The target was a bacterial cytidine deaminase, an enzyme that converts cytidine to uridine, and the binder was a 112-residue nanobody.

Target sequence: MTDADLYAEALSAAEGAYAPYSNYRVGAVVVAEDGRRFTGANVENAAYPSTLCAEAVAIGSAVAAGARVIDTVAVACLDDDSCMPCGNCRQMMVEFEVKRVVAGAGPGAVRSIPFEEVLPDSFGPDHL

Starting nanobody: EVQLVESGGGLVQAGGSLRLSCVASGIDVDTKVLAWYRQPPGNERDWVATIFRELLLYADSVKGRFTVSRDNAKNTLYLQMNSLEPEDTATYYCWDYRNRIWGQGTLVTVSS

The two are predicted to dock like this:
């Protein structure tokens, strides 16, 4: 499994997005610690705070299947080659100990970012 | 119904070239995330390349030697394979991520 293949799967997941308000379609792939993969795409809502981001959908599917530690989250946008997770999704990643994020790095390029670089000095369960 | 039909495989000597085709029906190749995979004898399928609009992604093992392209008028995906090596011997498949559809595959044998 390569990072480019994960990115391509996330990109394809974005085809399933419901994004009539922004037209910004995002897909995500979550790789659990045991190697299982779960996909998600954003689900927009007319009441914008009720929108589900692609990463949340993918994480939710993984957790519902019993995952508690997630190795990798790949995120891709059909409409932008450099999108990154929003702050809310970065906080969700802390909860499940995500180790790295795979994202686009410009035309034809993919990069892996250690999670501590995505959300440094994060608030997590060990602060409670 | 979505179908993908690969062709163009054959026997070629090391250093040679081949061009594979994947004719699609039921989808438009210009609007979907499509890929080439290959399955070496006795092994799992390996990712080769992905195309979506202007985005092209390649496995490290094929960068600089293989090129993916498409012809929207013929609704066909291509894989141009240059500088072939015996390690490139495999059955090559095209793949539609969204519909989870494989073609039947086309065999490429690279002799040393």
């Amino acid at each position: 499994m390569t990072d480019a293949d994960l990115y391509a799967e996330a990109l394809s997941a974005a085809e399933g997005a419901y994004a009539p308000y922004s037209n910004y379609r995002v897909g995500a792939v979550v790789v659990a610690e045991d190697g299982r993969r779960f996909t998600g795409a954003n689900v927009e809502n007319a009441a914008y705070p009720s929108t589900l981001c692609a990463e949340a959908v993918a994480i939710g599917s993984a957790v519902a299947a019993g995952a508690r530690v997630i190795d990798t989250v790949a995120v891709a946008c059909l409409d932008d080659d450099s999108c990154m997770p929003c702050g809310n999704c970065r906080q969700m990643m802390v909860e499940f100990e995500v180790k790295r994020v795979v994202a686009g790095a410009g035309p034809g390029a993919v990069r892996s970012i250690p999670f501590e670089e995505v959300l440094p000095d994060s608030f997590g369960p060990d602060h409670l | 119904e979505v179908q993908l039909v690969e062709s163009g495989g054959g026997l070629v000597q090391a250093g040679g070239s081949l061009r594979l085709s994947c004719v699609a029906s039921g989808i438009d190749v210009d609007t979907k995330v499509l890929a080439w995979y290959r399955q070496p004898p006795g092994n799992e399928r390996d990712w080769v390349a992905t195309i979506f609009r202007e985005l092209l992604l390649y496995a490290d093992s094929v960068k600089g030697r293989f090129t993916v392209s498409r012809d929207n008028a013929k609704n066909t995906l291509y894989l141009q394979m240059n500088s072939l090596e015996p390690e490139d011997t495999a059955t090559y498949y095209c793949w539609d991520y969204r519909n989870r559809i494989w073609g039947q595959g086309t065999l490429v044998t690279v002799s040393s």

All structures and effects on binding described here came from computational prediction, not laboratory measurement. Residues were numbered sequentially along each chain, without an antibody numbering scheme. The starting design had no reliable placement on the target, and it served as the first lead.

## Step 1: V33T and L55Y

In the V33T/L55Y variant, predicted recognition of the target was poorer than in the starting design. The mutations added a hydroxyl in CDR1 and an aromatic ring in CDR2. Neither design settled into a dependable position, so contacts could not explain the difference. Both mutations were dropped.

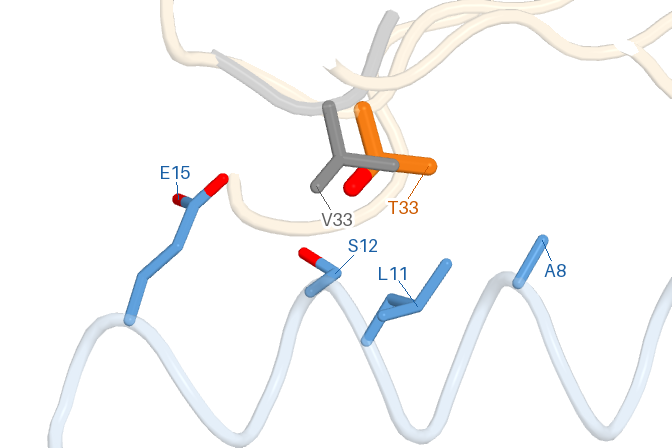
V33T near target Ala8, Leu11, Ser12 and Glu15, with the old side chain gray, the new one orange and target residues blue. Dashes in these pictures mark polar contacts in a single prediction; the text follows the consensus of the predictions, so the two can differ.

## Step 2: L56R and Y97P

Summary for L56R/Y97P: a predicted improvement. The nanobody now took up a defined position, with Pro97 in CDR3 resting against Ser12 on a target helix. Arg56 in CDR2 made no lasting contact. Proline may have helped by stiffening the loop or removing bulk, but its effect could not be separated from that of L56R. This variant became the current lead.

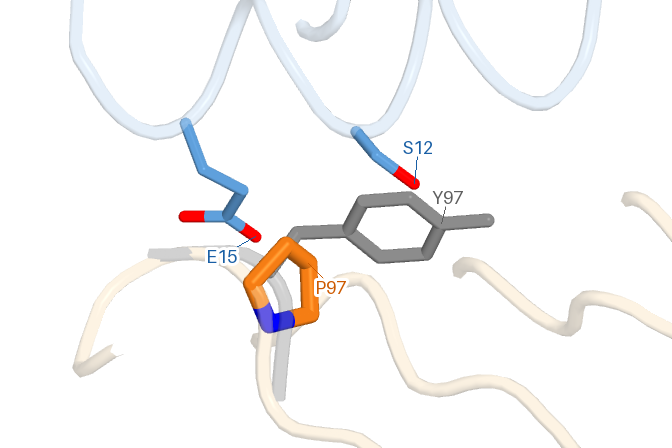
Y97P beside target Ser12 and Glu15, with the old binder laid onto the new pose.

## Step 3: V33I and R53Y

The thing to know about V33I/R53Y was that it greatly weakened the modelled interaction. In the current lead, Val33 lay against target Leu11 and Glu15, and its backbone hydrogen-bonded to Glu15. Arg53 in CDR2 formed a salt bridge with target Asp79 and a hydrogen bond to the Leu78 backbone, despite the like charge of target Arg25 nearby. The variant had no clear placement, perhaps because isoleucine crowded the helix or tyrosine lacked the charge. It was discarded.

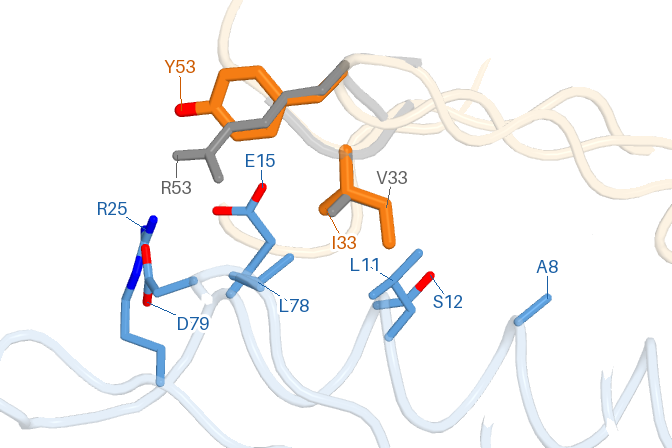
V33I and R53Y overlaid on the earlier pose, near target Leu11, Glu15, Arg25, Leu78 and Asp79.

## Step 4: K32T and L57I

The K32T/L57I variant looked like a far worse binder than the current lead in the prediction. Lys32 in CDR1 had only grazed target Glu15, while Leu57 in CDR2 had leaned on target Tyr7 and Ala8. The binding position now became uncertain. Losing a positive charge near Glu15, or moving the branch point of residue 57, might have been responsible. Neither mutation was kept.

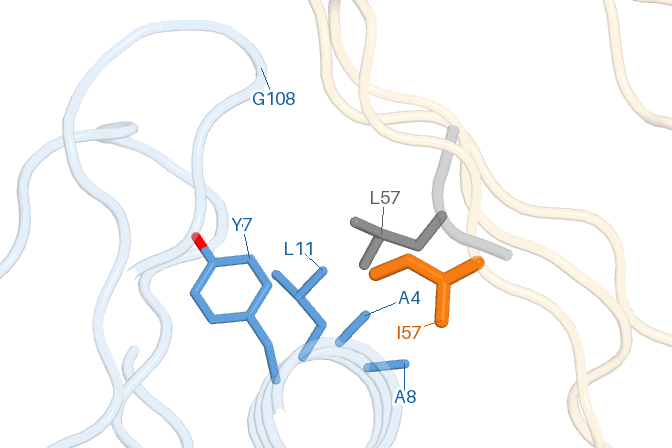
L57I among target Ala4, Tyr7, Ala8, Leu11 and Gly108.

## Step 5: F52Y and L57V

Versus the current lead, F52Y/L57V was predicted to bind about equally well. Tyr52 in CDR2 kept phenylalanine's contact with target Leu78 and added a hydrogen bond to target Arg25. Val57 met target Ala4 and Tyr7, where leucine had met Tyr7 and Ala8. Meanwhile, binder Val33 lost its contact with Leu11, and binder Arg53 lost its bond to the Leu78 backbone. Gains and losses apparently cancelled, and the lead was unchanged.

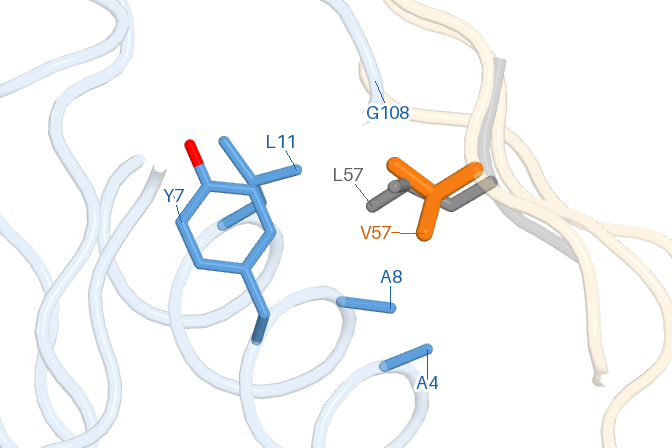
L57V beside target Ala4, Tyr7, Ala8 and Leu11.

## Step 6: V33R, Y58I and P97L

The V33R/Y58I/P97L variant was expected to bind much less tightly than the current lead. Val33 and Pro97 had both sat against the target helix, whereas Tyr58 in CDR2 had merely brushed target Ala4. No trustworthy placement remained. Arginine and leucine may have been too large for the space along the helix, though the three changes could not be disentangled. All were dropped.

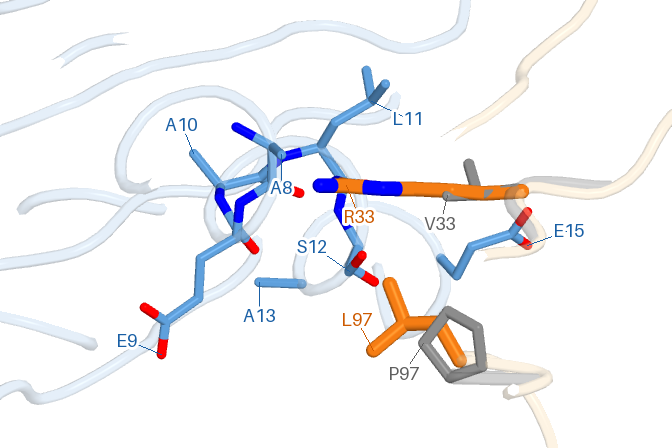
V33R and P97L overlaid on the earlier pose, along target residues Ala8 to Ala13 and Glu15.

## Step 7: K32Y, F52E and R53V

In the K32Y/F52E/R53V variant, modelled recognition was far poorer than in the current lead. The mutations removed the lysine near target Glu15, the ring against target Leu78 and the salt bridge to target Asp79, and the nanobody lost its defined position. Trading two positive charges for a negative one plausibly suited these acidic neighbours badly. The variant was set aside.

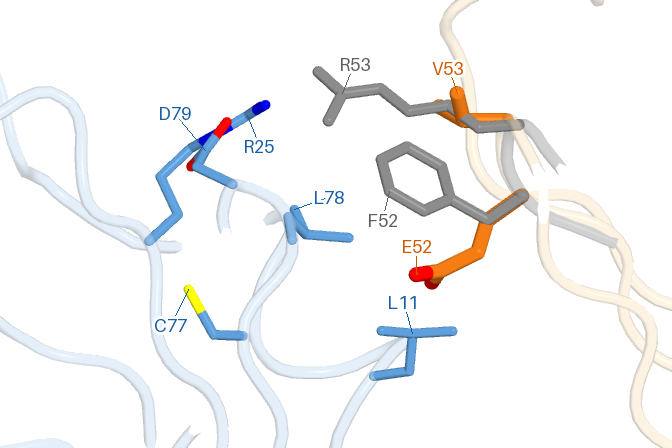
R53V and F52E overlaid on the earlier pose, near target Arg25, Leu78 and Asp79.

## Step 8: K32R and R53K

Summary for K32R/R53K: a computed improvement. Arg32, like the lysine before it, only skimmed target Glu15. Lys53 kept the hydrogen bond to the target Leu78 backbone and gave up the Asp79 salt bridge, but it also escaped the like-charge encounter with target Arg25. Binder Arg98 in CDR3 came close to Arg25 instead. Both mutations preserved positive charge, but the contacts did not clearly explain the gain. This became the current lead.

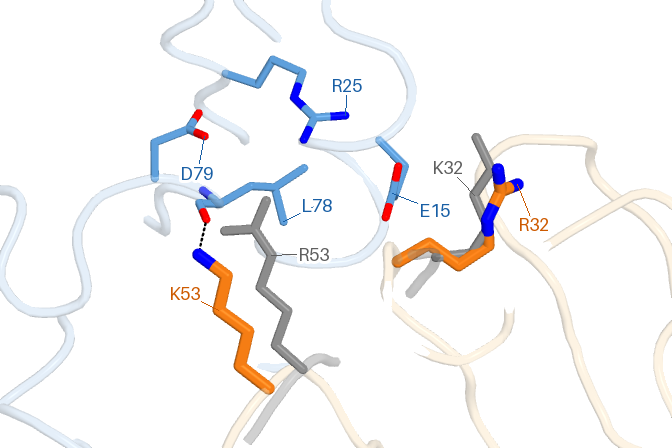
R53K and K32R with target Glu15, Arg25, Leu78 and Asp79.

## Step 9: F52Y, L57M and Y58A

The thing to know about F52Y/L57M/Y58A was that it strengthened the predicted interaction. Tyr52 stayed against target Leu78 and added hydrogen bonds to target Arg25 and Asp79. Flexible Met57 reached target Ala4 and Tyr7, where leucine had touched Ala8. Ala58 made no steady contact, giving up only tyrosine's faint touch on Ala4.

Elsewhere, binder Lys53 exchanged its bond to the Leu78 backbone for a salt bridge with Asp79, while binder Val33 and Leu55 lost contact with target Leu11 and Gly108, respectively. The new polar network probably outweighed these losses, although F52Y had brought no net gain alongside L57V in step 5. All three mutations were carried forward.

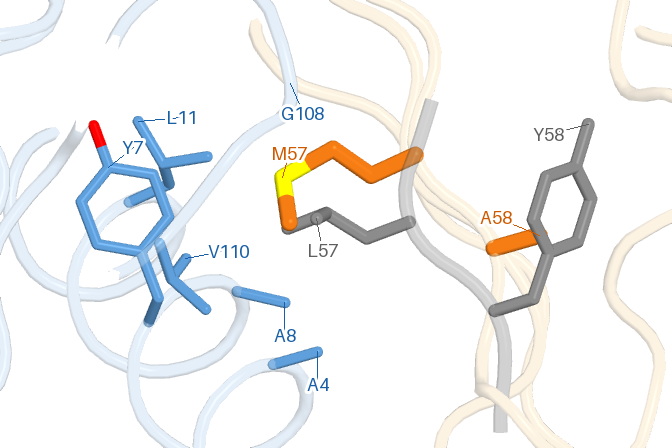
L57M and Y58A near target Ala4, Tyr7, Ala8, Gly108 and Val110.

## Step 10: R32S, Y52F and R98H

The R32S/Y52F/R98H variant looked, by prediction, like a much worse binder than the current lead. Arg98 had lain against target Glu15 and formed a salt bridge with it, while Arg32 had sat at that residue's edge. Serine and mostly neutral histidine offered little charge, and Phe52 lacked the hydroxyl that had bonded to target Arg25 and Asp79. These combined losses may explain why no firm placement emerged. The lead stood.

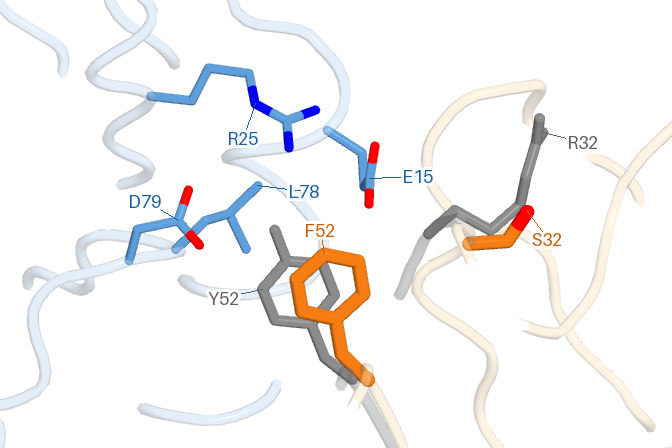
Y52F and R32S overlaid on the earlier pose, with target Glu15, Arg25, Leu78 and Asp79.

## Step 11: L55I and R98K

Versus the current lead, L55I/R98K was predicted to bind worse. Leu55 had rested on target Leu11, but Ile55 lay against target Pro107. Lys98 still touched target Glu15 and avoided Arg25, yet made no salt bridge. Binder Tyr52 traded its bond to Asp79 for one to the Leu78 backbone, Met57 gained contact with Gly108, and Pro97 lost Glu15. A looser hold on the helix was a plausible cause. Neither mutation was retained.

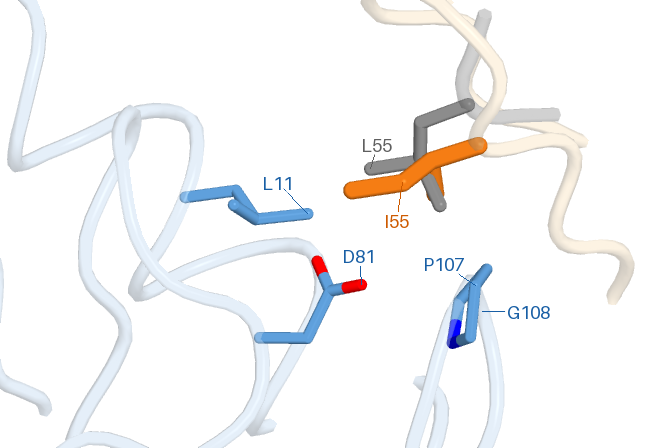
L55I among target Leu11, Asp81, Pro107 and Gly108.

## Step 12: Y52I and L55I

The Y52I/L55I variant was expected to bind far less tightly than the current lead. Isoleucine could not reproduce Tyr52's hydrogen bonds to target Arg25 and Asp79, and the leucine that had touched target Leu11 was replaced too. The complex could no longer be placed reliably, suggesting that hydrophobic character alone was insufficient at these positions. The variant was discarded.

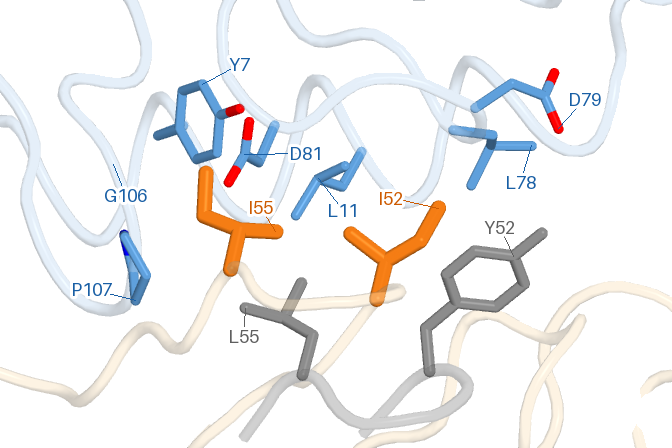
Y52I and L55I near target Leu11, Leu78, Asp79 and Pro107.

## Step 13: V33A, K53V and P97F

In the V33A/K53V/P97F variant, computed recognition was much poorer than in the current lead. Val33 had engaged target Glu15, Lys53 had paired with target Asp79, and Pro97 had nestled against target Ser12 and Glu15. The variant found no settled position. A gap at 33, the missing charge at 53 or excess bulk at 97 could each have contributed. None was kept.

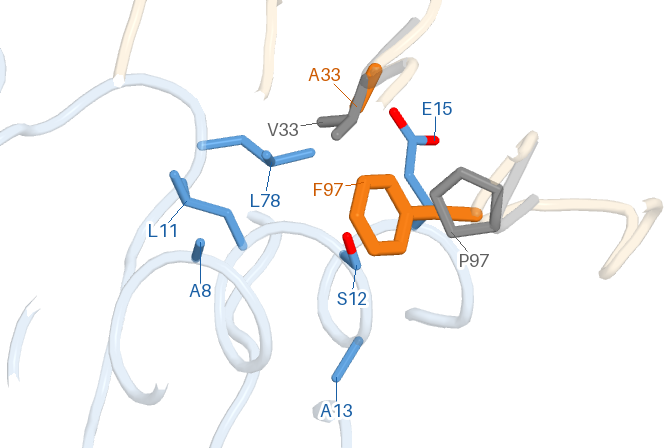
P97F and V33A overlaid on the earlier pose, beside target Leu11, Ser12 and Glu15.

## Step 14: L55N, M57F and R98E

Summary for L55N/M57F/R98E: a large predicted setback. Polar asparagine replaced the leucine on target Leu11, a rigid ring replaced the methionine on target Ala4 and Tyr7, and glutamate replaced the arginine paired with target Glu15. The placement became unreliable. Repulsion from Glu15 was a likely contributor, although it was not tested alone. The lead was unchanged.

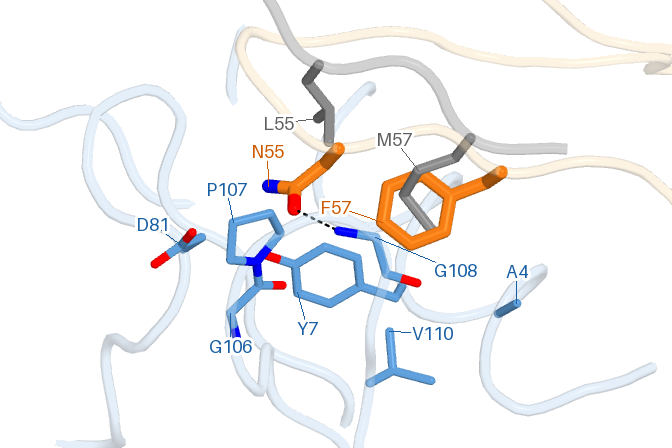
M57F and L55N near target Ala4, Tyr7, Pro107 and Gly108.

## Step 15: Y52F and R98K

The thing to know about Y52F/R98K was that it weakened the modelled interaction. Phe52 still lay on target Leu78 but could not hydrogen-bond to Arg25 or Asp79. Lys98 again touched target Glu15 without a salt bridge. Binder Lys53 also lost its pairing with Asp79, and Pro97 its contact with Glu15. These conservative mutations seemed to preserve much of the packing while weakening the polar anchors. Both were dropped.

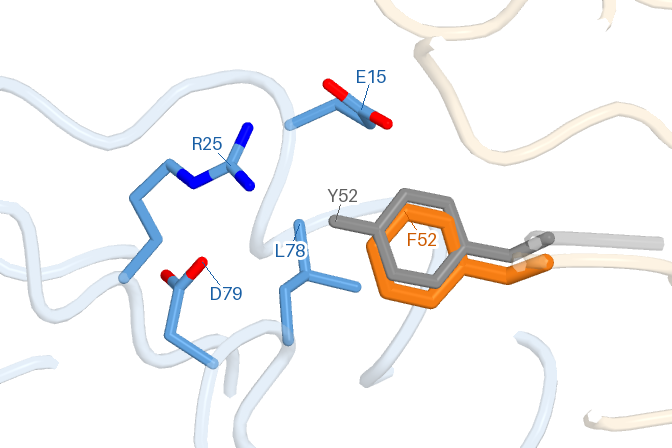
Y52F with target Glu15, Arg25, Leu78 and Asp79.

## Step 16: Y52I and L55T

The Y52I/L55T variant looked like a far worse binder than the current lead in the prediction. Ile52 kept the contact with target Leu78 but none of tyrosine's hydrogen bonds. Thr55 lay against target Pro107 instead of Leu11, as isoleucine had in step 11. Losing both the polar network and the helix contact probably accounted for the decline. The variant was not kept.

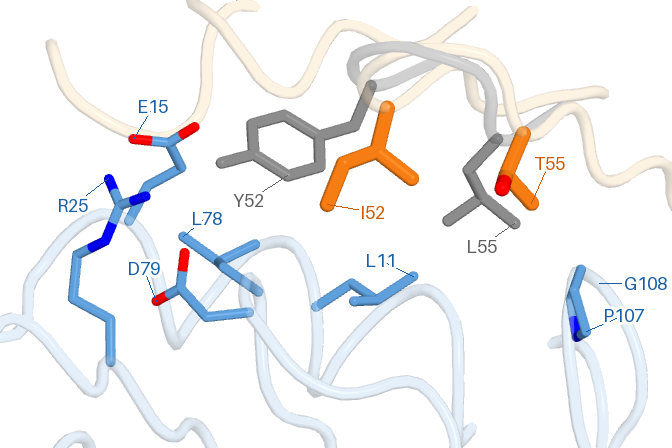
Y52I and L55T among target Leu11, Arg25, Leu78, Asp79 and Pro107.

## The resulting design

The best design came from step 9 and carried K32R, F52Y, R53K, L56R, L57M, Y58A and Y97P. It was predicted to bind far better than the start, with a confidently modelled interface.

Final nanobody: EVQLVESGGGLVQAGGSLRLSCVASGIDVDTRVLAWYRQPPGNERDWVATIYKELRMAADSVKGRFTVSRDNAKNTLYLQMNSLEPEDTATYYCWDPRNRIWGQGTLVTVSS

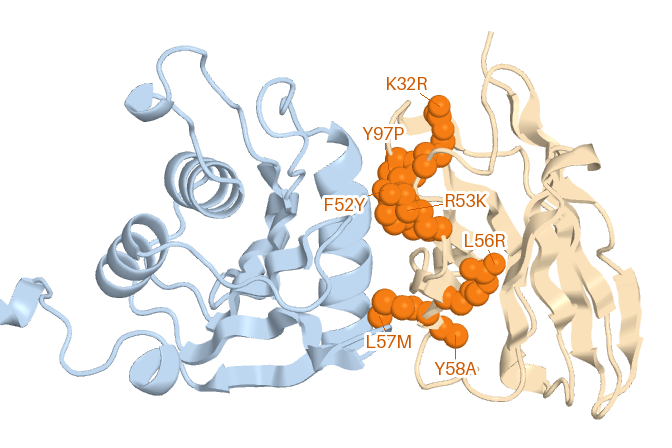
The whole final complex, with the target pale blue, the binder pale orange and side chains that differ from the start as orange spheres.

## What this target wants from a binder

Along the target helix from Ala4 to Glu15, the predictions favored a row of nonpolar binder side chains. Framework Trp47, never varied, covered Ala4, Asp5 and Ala8. Met57 met Ala4 and Tyr7, Leu55 met Leu11, and compact Pro97 met Ser12 and Glu15. Val33 lay against Glu15 and bonded to it through the backbone.

The predictions also favored polar anchors at two sites. At target Glu15 this was binder Arg98, whose salt bridge lysine did not reproduce. At the target loops, it was a tyrosine at 52, with its ring on Leu78 and its hydroxyl reaching Arg25 and Asp79, together with a positive residue at 53 for Asp79. Binder positions 32, 56 and 58 made little direct contact, though every variant that removed the charge at 32 fared badly.

Changes to avoid, by these predictions, were removing or reversing the positive charges facing Glu15 and Asp79, losing the ring at 52, adding bulk at 97, and replacing Val33 or Leu55, even with isoleucine. Because every step combined mutations, these preferences remained inferences about each position.